The surface this binder covers is a mixed one, where the faces of several helices meet a loop, so greasy side chains lie beside charged and polar ones. It belongs to a putative XRE-type DNA-binding protein from Pseudomonadota, and the sequence shown may be only one domain of it. Proteins of this family typically grip DNA through a helix-turn-helix fold. The binder is a nanobody, a single antibody domain that reaches its target mainly through three loops, CDR1, CDR2 and CDR3. Every structure and every effect on binding described here is computed, and none has been tested at the bench.

Target sequence: MTHDMTEFEAGSGNVYADLGDPDADTMLRKAHIAMAIEDRIQARGLTQRAAAALTGIPQPRLSALRNGRFRGISETRMLDALRALGSDVEVIVHPPRNEEGPGRMTVTFAAE
Starting binder sequence: EVQLVESGGGLVQAGGSLRLSCVASGIRFGFFFMAWYRQPPGNERDWVATIDFDGTKYADSVKGRFTVSRDNAKNTLYLQMNSLEPEDTATYYCWDQLRKIWGQGTLVTVSS

Backbone model:
Amino acid sequence: MTHDMTEFEAGSGNVYADLGDPDADTMLRKAHIAMAIEDRIQARGLTQRAAAALTGIPQPRLSALRNGRFRGISETRMLDALRALGSDVEVIVHPPRNEEGPGRMTVTFAAE
Amino acid sequence: EVQLVESGGGLVQAGGSLRLSCVASGIRFGFFFMAWYRQPPGNERDWVATIDFDGTKYADSVKGRFTVSRDNAKNTLYLQMNSLEPEDTATYYCWDQLRKIWGQGTLVTVSS
């Protein structure tokens, strides 16, 4: 017996894409990275001051990241913060697709 | 694990107001990308409002009547609904974009 999937999902799974935001993918990537940064800070029991010293991200900006304000920090700086917090970061570029249009860019966190 | 629980729904007369809450548990830091959706009886789930780093956005059908806000210290998302109409009758859900989780929903019934 097949299950009839209702429209329970939130559109495309990305509200910004559903609204047509041209920066939707970039914003979603940064949000995931910011969440990972905070998770690692908390897991290591770091104060905001100690986290700032370790990552090189000033304390006020770390605080802003917790509130979803990451326009003023580059994705690269955020990935460097993950490296400072002990994560290896690997960039994998897949072969061209057999489909028209530009490829997509996402960030994926490996299972622990 | 992260869990979202909505509350504040109920029966209200047209023209009335309700305030919905969505409390998160298991979250190590505040809400970045949160949204409210609603599912009218027998219909598909529709987007209502979003709160993120750029502020708030609303569906045309609720602009000026609904306000979304959040209290990150309490891990709580709010939806203030004013000037309610029978067409607002629905089960209201909060949605965490990053974690891809739905709350259980809270029923709002607006009588004429």

Numbering runs sequentially along each chain, so it differs from standard antibody schemes. On the target, Val15, Tyr16, Leu19, Leu28, Ala31 and Met35 offer a mostly apolar helical surface. Glu38 and Asp39 add negative charge at one side, and the loop from Gly68 to Phe70 borders another. In the starting model, the binder's CDR1 places Arg28 in a salt bridge with target Asp39, and Phe32 and Phe33 against the helices and loop. In CDR2, Asp52 hydrogen-bonds to target Tyr16, and Asp54 pairs with target Arg71 while sitting close to the like-charged Asp21. In CDR3, Leu98 rests on Ala31, His32 and Met35. This design is the first baseline.

The first mutant carries two edits, Lys57 to Ser in CDR2 and Leu98 to Phe in CDR3. Lys57 only grazes target Leu19, while Leu98 nestles against Ala31, His32 and Met35. Now, when it comes to this pair, predicted binding to the target gets worse, and the baseline stands. Neither new side chain is placed reliably, so the contacts cannot explain the drop. The larger, aromatic Phe may fit poorly where Leu sat, but the edits are not separated.

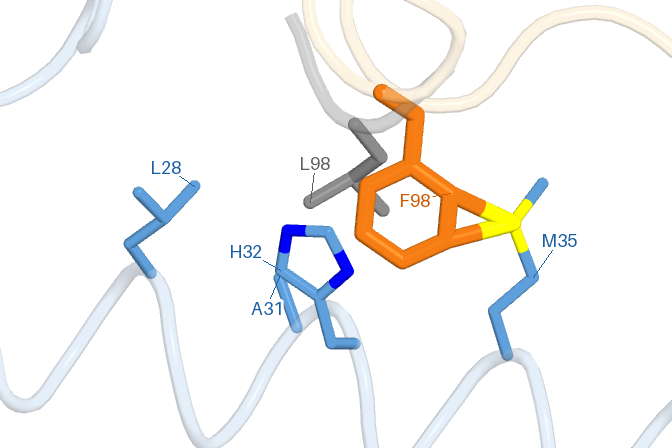
Close-up of Leu98 to Phe, with the old side chain gray, the new one orange, and target residues Leu28, Ala31, His32 and Met35 blue. Each close-up shows one of several predicted models, with close polar atoms joined by dashes; the text counts only contacts that most of the models share.

The next mutant makes a single edit at the same CDR3 position, Leu98 to Trp, again replacing the side chain that meets Ala31, His32 and Met35. The variant is annotated as affinity-lowering by the computation, and the baseline is kept. The Trp has no trustworthy placement. Its bulk, well beyond that of Leu, is a plausible reason.

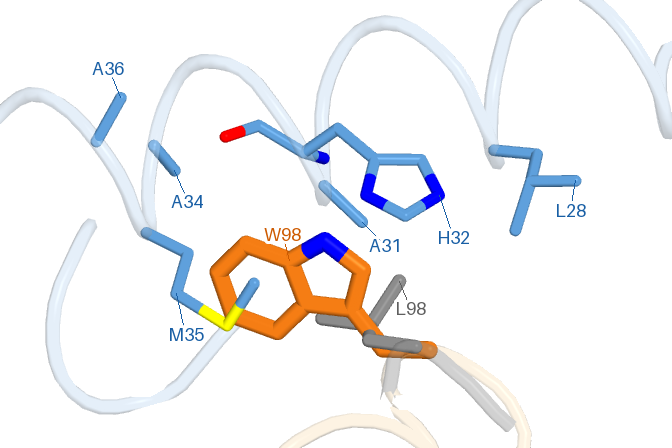
Leu98 to Trp laid onto the earlier design's pose, near target residues Leu28, Ala31, His32, Ala34, Met35 and Ala36.

One residue earlier in CDR3, Gln97 to Trp replaces a side chain that rests on target Asn14. Predicted affinity for the target after this edit: about unchanged, so the baseline remains as it was. Trp97 now lies against Ala10 and Val15, and the whole pose shifts. Phe33 and Lys57 pick up Leu19 and Phe53 picks up Gly68, but Phe29 leaves Glu38, and Phe33 leaves Leu28 and Ala31. The gains and losses probably offset one another.

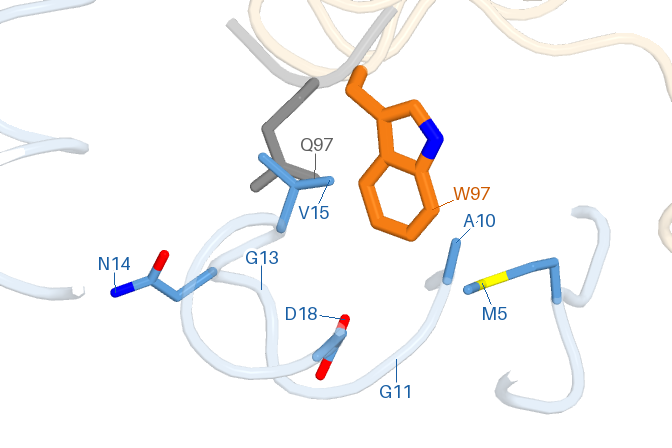
Close-up of Gln97 to Trp, with target residues Met5, Ala10, Gly11, Gly13, Asn14, Val15 and Asp18.

Two CDR1 edits come together next, Phe29 to Tyr and Phe33 to Ile. Phe29 touches target Glu38, and Phe33 covers Tyr16, Leu28 and Ala31. Here's my read on the pair: probably a large gain in affinity, as modelled, and this mutant becomes the baseline. Tyr29 now meets Glu38, Asp39 and Gln42 and hydrogen-bonds to Asp39, while Ile33 keeps only Tyr16. The pose also shifts, bringing Phe32 to Ala31 and Gln97 to Val15. Tyr's added hydroxyl suits this polar, acidic edge and may contribute, though the two edits are not tested apart.

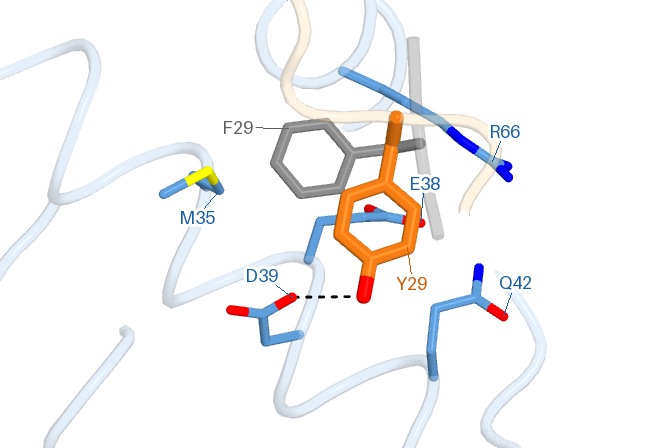
Close-up of Phe29 to Tyr, with target residues Met35, Glu38, Asp39, Gln42 and Arg66.

On the new baseline, Leu98 to His alters the CDR3 side chain that still sits on Ala31, His32 and Met35. Now, when it comes to this edit, binding to the target is predicted to get far worse, and the baseline holds. His98 has no dependable placement in the model. A polar ring is probably a poor substitute for Leu beside Ala31 and Met35.

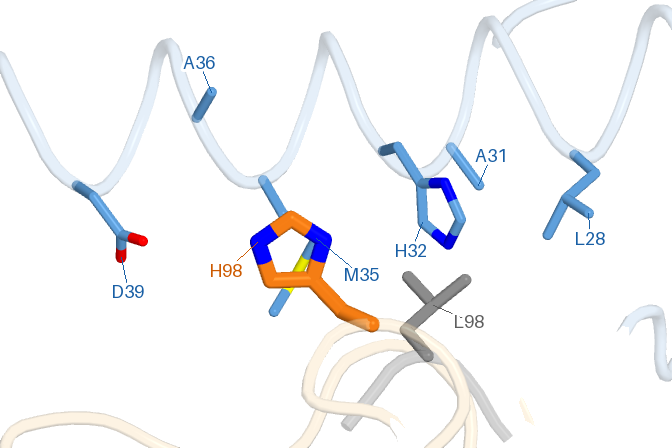
Close-up of Leu98 to His, with target residues Leu28, Ala31, His32, Met35, Ala36 and Asp39.

In CDR2, Phe53 to Leu replaces an aromatic ring that touches target Met27 and Phe70. The variant is annotated as affinity-enhancing, a plain predicted improvement, and it becomes the baseline. Leu53 keeps Phe70, gives up Met27 and gains Gly68, while framework Trp102 reaches Ser12. So modest an exchange does not fully explain the gain, though Leu does keep the position apolar.

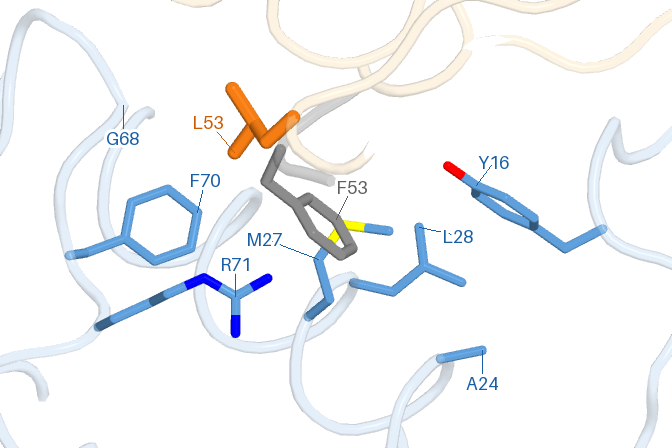
Close-up of Phe53 to Leu, with target residues Tyr16, Ala24, Met27, Leu28, Gly68, Phe70 and Arg71.

The following mutant combines Tyr29 to Met in CDR1 with Asp52 to Glu in CDR2. Tyr29 contacts Glu38, Asp39 and Gln42 and hydrogen-bonds to Asp39; Asp52 hydrogen-bonds to Tyr16 and also touches Met27. Predicted affinity for the target after both edits: strongly reduced, leaving the baseline in place. Neither replacement is confidently positioned. Met cannot supply Tyr's side-chain hydrogen bond, which may matter, but the longer Glu could share the blame.

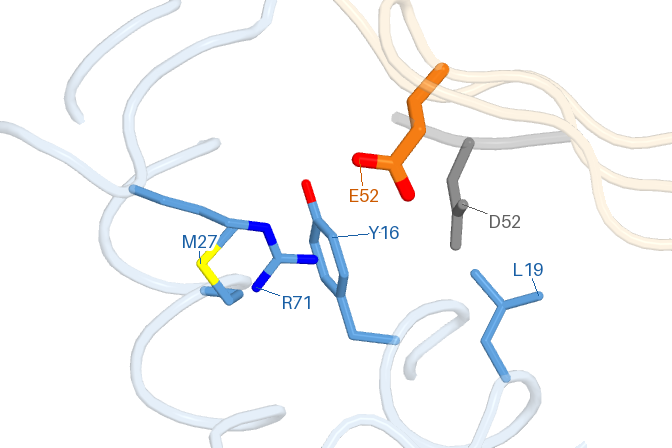
Close-up of Asp52 to Glu, with target residues Tyr16, Leu19, Met27 and Arg71.

Gly55 to Ala in CDR2 is paired with Gln97 to Asn in CDR3. Gly55 has no steady contact with the target, whereas the Gln97 side chain hydrogen-bonds to the backbone of Val15 and lies against that residue. Here's my read on the combination: probably a large loss in affinity, by the model's estimate, so the baseline stays. Ala55 just grazes Leu19, and Asn97 holds nothing steadily. The pose shifts: Tyr29 loses Asp39 and Gln42 and Tyr37 loses Val15, while Arg28's backbone hydrogen-bonds to Gln42, Ile33 gains Val15 and Leu53 gains Arg69. Asn's shorter side chain may fail to hold Val15, but this mutant cannot apportion the loss.

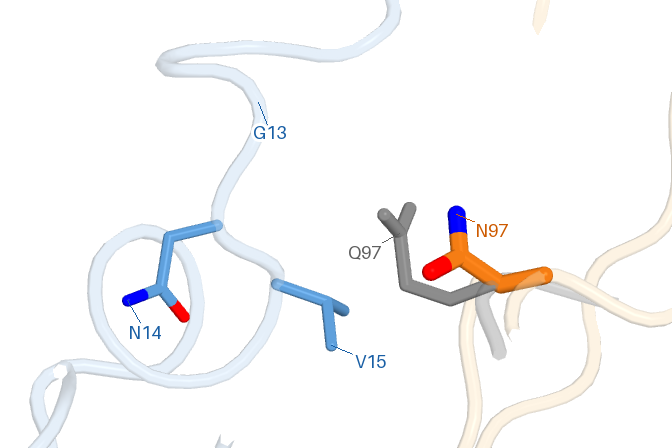
Close-up of Gln97 to Asn, with target residues Gly13, Asn14 and Val15.

Gly55 to Ala appears again, now with Phe32 to Tyr in CDR1. Phe32 spans Ala31, Ala34, Arg66, Gly68 and Phe70; Gly55 still touches nothing steadily. Now, when it comes to these two edits, binding is predicted to get far worse, and the baseline is retained. Neither new residue is placed with confidence, so the contacts offer no explanation, and the two effects remain entangled.

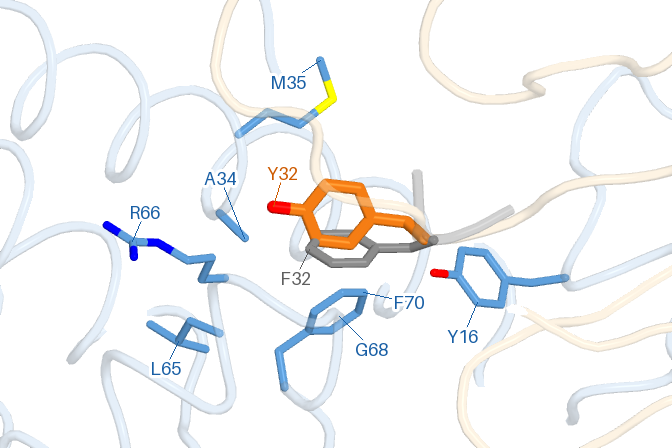
Close-up of Phe32 to Tyr, with target residues Tyr16, Ala34, Met35, Leu65, Arg66, Gly68 and Phe70.

Gly55 to Ala is then made alone, at a position without a steady target contact. The variant is annotated as strongly affinity-lowering in the predictions, and the baseline is unchanged. Ala55 merely brushes Leu19. Around it the pose moves: Phe32 loses Ala31 and Phe70, and Tyr37 loses Val15, while Arg28 gains Gln42, Ile33 gains Val15 and Lys57 hydrogen-bonds to the backbone of Asp18. With no direct contact to lose, the harm may be indirect, since even a methyl group adds bulk that Gly lacks.

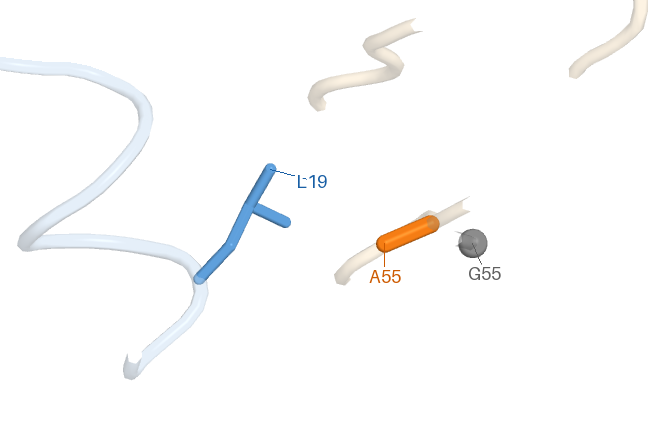
Close-up of Gly55 to Ala, with target residue Leu19.

Two more CDR2 edits are joined, Thr50 to Phe and Asp54 to Gln. Thr50 touches Val15, and Asp54 forms a salt bridge with target Arg71. Predicted affinity for the target after the pair: greatly reduced, and the baseline persists. Both new side chains lack a reliable placement. Neutral Gln cannot keep the salt bridge, a likely part of the problem, though the much larger Phe50 may contribute too.

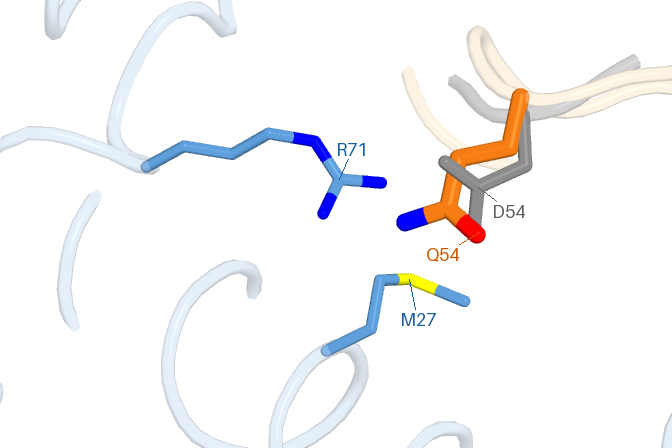
Asp54 to Gln laid onto the earlier design's pose, near target residues Met27 and Arg71.

Asp54 to Gln returns alongside Tyr29 to His. The first edit removes the acid paired with Arg71; the second removes the Tyr that meets Glu38, Asp39 and Gln42 and hydrogen-bonds to Asp39. Here's my read on this mutant: probably a severe loss in affinity, going by the prediction, and the baseline is not replaced. Neither residue is modelled with confidence. Losing the negative charge opposite Arg71 is again a reasonable suspect, but the share due to His29 is unknown.

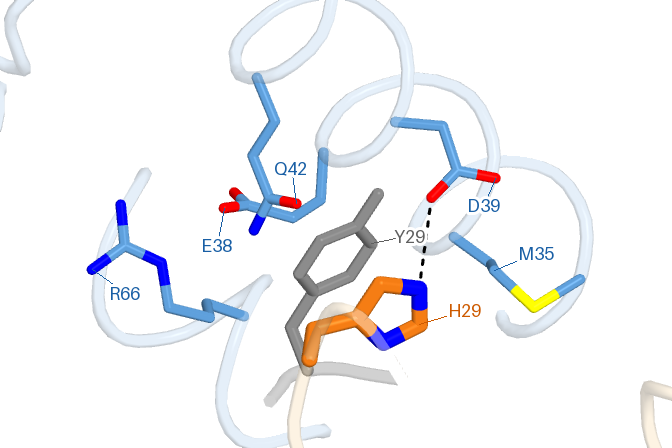
Close-up of Tyr29 to His, with target residues Met35, Glu38, Asp39, Gln42 and Arg66.

In CDR1, Tyr29 to Phe is combined with Ile33 to Leu. Tyr29 has the contacts just described, and Ile33 rests on Tyr16. Now, when it comes to this pair, predicted binding gets far worse, and the baseline survives. The model places neither side chain dependably. Phe lacks the hydroxyl that lets Tyr hydrogen-bond through its side chain, which may explain part of the fall, with Leu33's part unresolved.

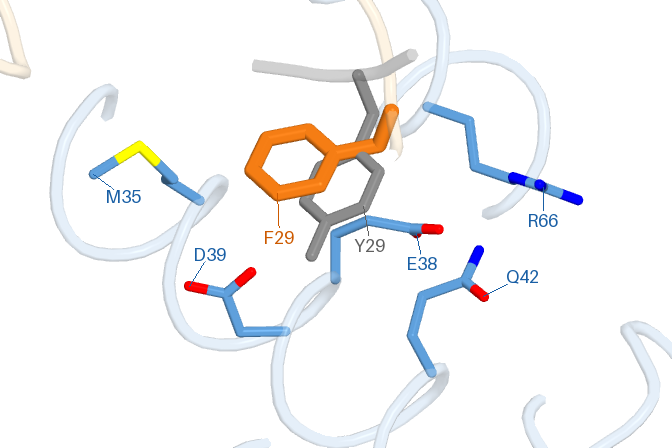
Close-up of Tyr29 to Phe, with target residues Met35, Glu38, Asp39, Gln42 and Arg66.

Gln97 to Met alters the CDR3 residue whose side chain hydrogen-bonds to the backbone of Val15 while lying against it. The variant is annotated as affinity-lowering, with a large predicted drop, and the baseline is kept. Met97 still touches Val15, but the hydrogen bond is gone. In the shifted pose Ile33 gains Val15, Tyr29 loses Gln42, Tyr37 loses Val15, and Asp52 loses its hydrogen bond to Tyr16. Met's side chain, unlike Gln's, is poorly suited to hydrogen bonding, a likely contributor.

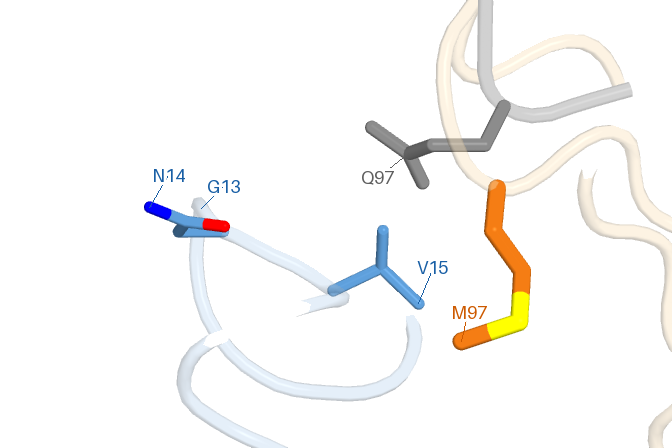
Close-up of Gln97 to Met, with target residues Gly13, Asn14 and Val15.

The next mutant makes Phe32 to Lys in CDR1 and Asp52 to Ala in CDR2. Phe32 covers Ala31, Ala34, Arg66, Gly68 and Phe70; Asp52 touches Tyr16 and Met27 and hydrogen-bonds to Tyr16. Predicted affinity for the target after these edits: heavily reduced, so the baseline remains. Lys32 finds no steady contact, and Ala52 only skims Leu19. The pose shifts, with Ile33 gaining Val15, Tyr37 losing Val15, Leu53 losing Phe70, and Gln97 switching its hydrogen bond from the backbone of Val15 to that of Gly13. A positive charge probably suits position 32 badly, with Arg66 nearby, but Ala52 may also cost binding.

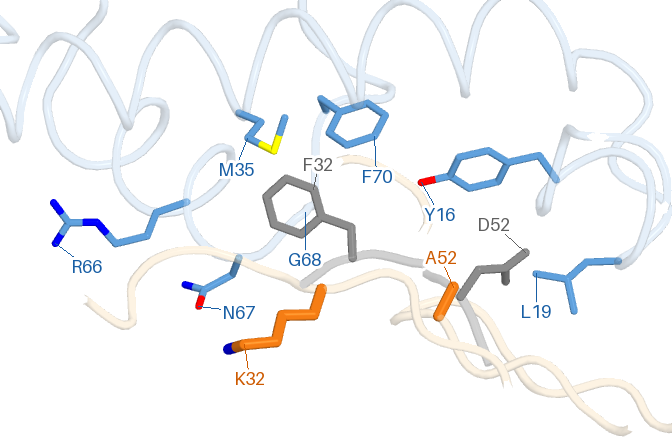
Close-up of Phe32 to Lys and Asp52 to Ala, with target residues Tyr16, Leu19, Met35, Arg66, Asn67, Gly68 and Phe70.

Asp54 to Arg, a single CDR2 edit, reverses the charge of the residue that pairs with target Arg71. Here's my read on it: probably a large loss in affinity, according to the computed ranking, and the baseline stands. Arg54 has no reliable placement, but two positive charges in this area would be expected to repel.

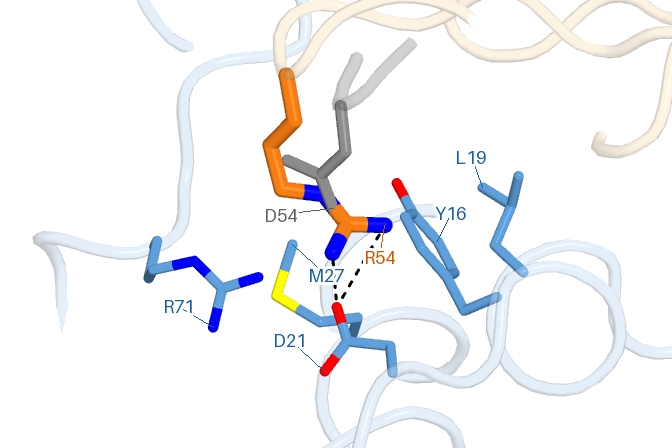
Close-up of Asp54 to Arg, with target residues Tyr16, Leu19, Asp21, Met27 and Arg71.

Gln97 to Asn is now tried by itself, against the same Val15 contact and hydrogen bond to its backbone. Now, when it comes to this edit, binding to the target is predicted to get worse, and the baseline holds. Asn97 still touches Val15 but no longer hydrogen-bonds to it. Its side chain is shorter than Gln's and may not reach as well.

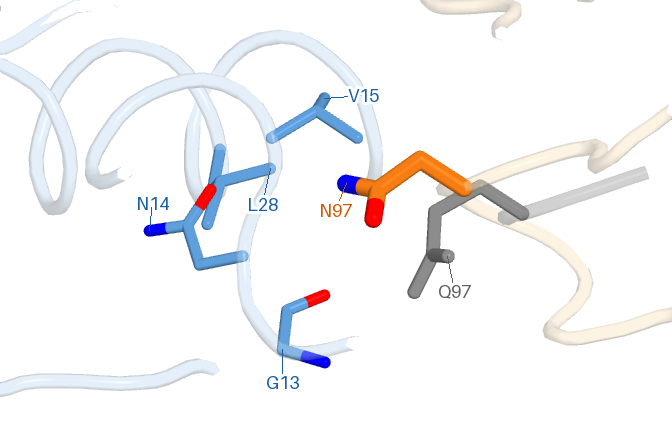
Close-up of Gln97 to Asn, with target residues Gly13, Asn14, Val15 and Leu28.

Phe32 to Tyr reappears, this time with Asp52 to Ile. Phe32 covers Ala31, Ala34, Arg66, Gly68 and Phe70, and Asp52 touches Tyr16 and Met27 with a hydrogen bond to Tyr16. The variant is annotated as affinity-enhancing, a plain predicted gain, and it becomes the baseline. Tyr32 contacts Ala34, Met35, Gly68 and Phe70, and its side chain hydrogen-bonds to the backbone of Leu65. Ile52 covers Val15, Tyr16 and Leu19. The pose shifts: Arg28's backbone hydrogen-bonds to Gln42, Tyr29 trades Asp39 for Arg66, and Ile33 trades Tyr16 for Val15. Apolar Ile suits its apolar neighbors, a possible source of the gain, but the edits are not separated.

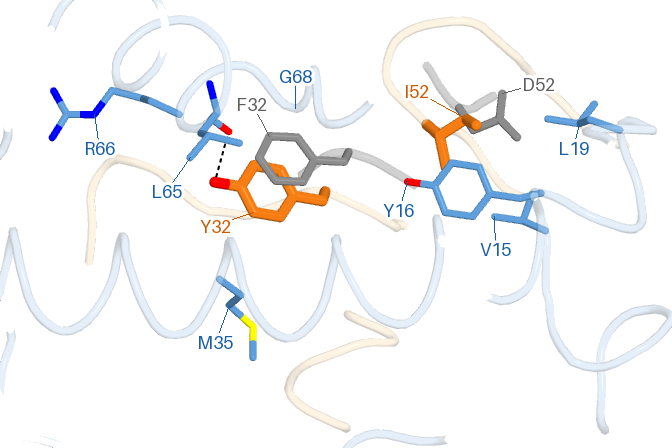
Close-up of Phe32 to Tyr and Asp52 to Ile, with target residues Val15, Tyr16, Leu19, Met35, Leu65, Arg66 and Gly68.

Lys57 to Asn in CDR2 is combined with Lys100 to Gly in CDR3. Lys57 lies against Asp18 and Leu19, while Lys100 has no steady target contact. Predicted affinity for the target after the two edits: sharply reduced, and the baseline is retained. Asn57 keeps Leu19 but loses Asp18, and Gly100 still touches nothing steadily. In the shifted pose Tyr29 swaps Glu38 and Arg66 for Met35, Tyr32 loses Ala34, Trp47 gains Asp18, and Gln97 hydrogen-bonds to the backbone of Val15. Losing Lys57's positive charge near Asp18 may hurt, but Gly100 is not ruled out.

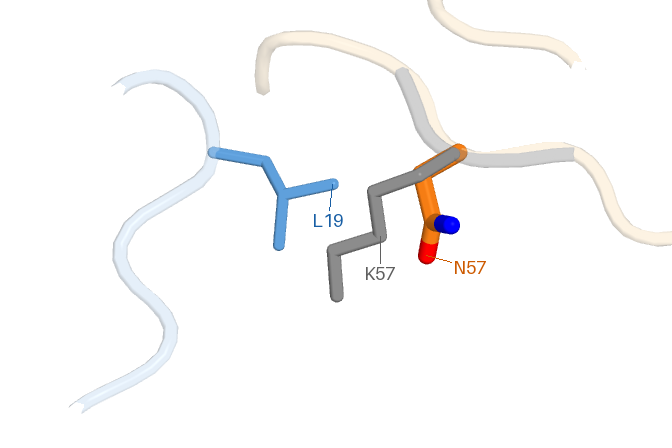
Lys57 to Asn, with the old binder laid onto the new pose, near target residue Leu19.

The overall best is therefore the mutant with Tyr32 and Ile52, which also carries Tyr29, Ile33 and Leu53 from earlier rounds. It is predicted to bind far better than the starting design.

Final binder sequence: EVQLVESGGGLVQAGGSLRLSCVASGIRYGFYIMAWYRQPPGNERDWVATIILDGTKYADSVKGRFTVSRDNAKNTLYLQMNSLEPEDTATYYCWDQLRKIWGQGTLVTVSS

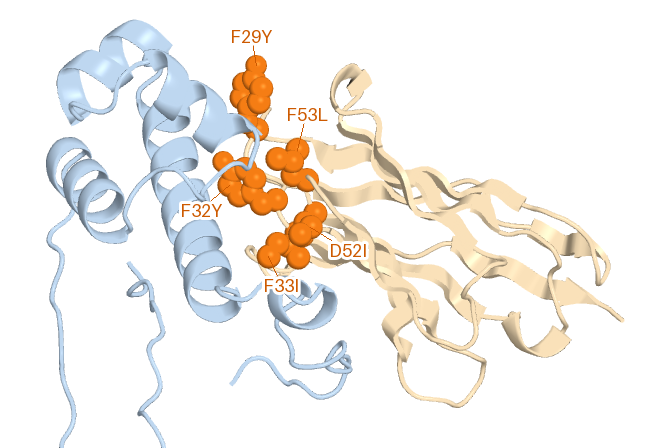
The whole final complex, with the target pale blue, the binder pale orange, and side chains that differ from the start shown as orange spheres.

The predictions favor a binder that matches both characters of this surface. At position 98, they favor Leu against target Ala31, His32 and Met35: Trp and His fare worse alone, and Phe does so alongside another edit. At 53, Leu is preferred to Phe in a direct comparison. Ile at 52 and 33 belongs to improved designs and meets Val15, but always arrived with a partner edit, so its own value is uncertain.

The polar needs are just as specific. Tyr at 29 meets Glu38, Gln42 and Arg66 in the final model, and Met, His and Phe all accompany large predicted losses, though never alone. Tyr at 32 meets the loop around Gly68 and Phe70, but its record depends on its partner: it falls with Ala55 and rises with Ile52. Gln suits 97 once Tyr29 and Ile33 are in place, where Asn and Met each fare worse. Arg99, never varied, pairs with Asp39 in the final model, and Lys57 lies beside Asp18, so positive charge seems welcome near these acids.

What to avoid follows from the same comparisons. Gly55 is best left alone, since Ala by itself is predicted to be very costly. Position 54 should not become positive; Asp is the safer choice, even though the final model shows no contact for it. Oversized or polar replacements at 98 look unwise, as does Lys at 32, though that last warning rests on a paired edit.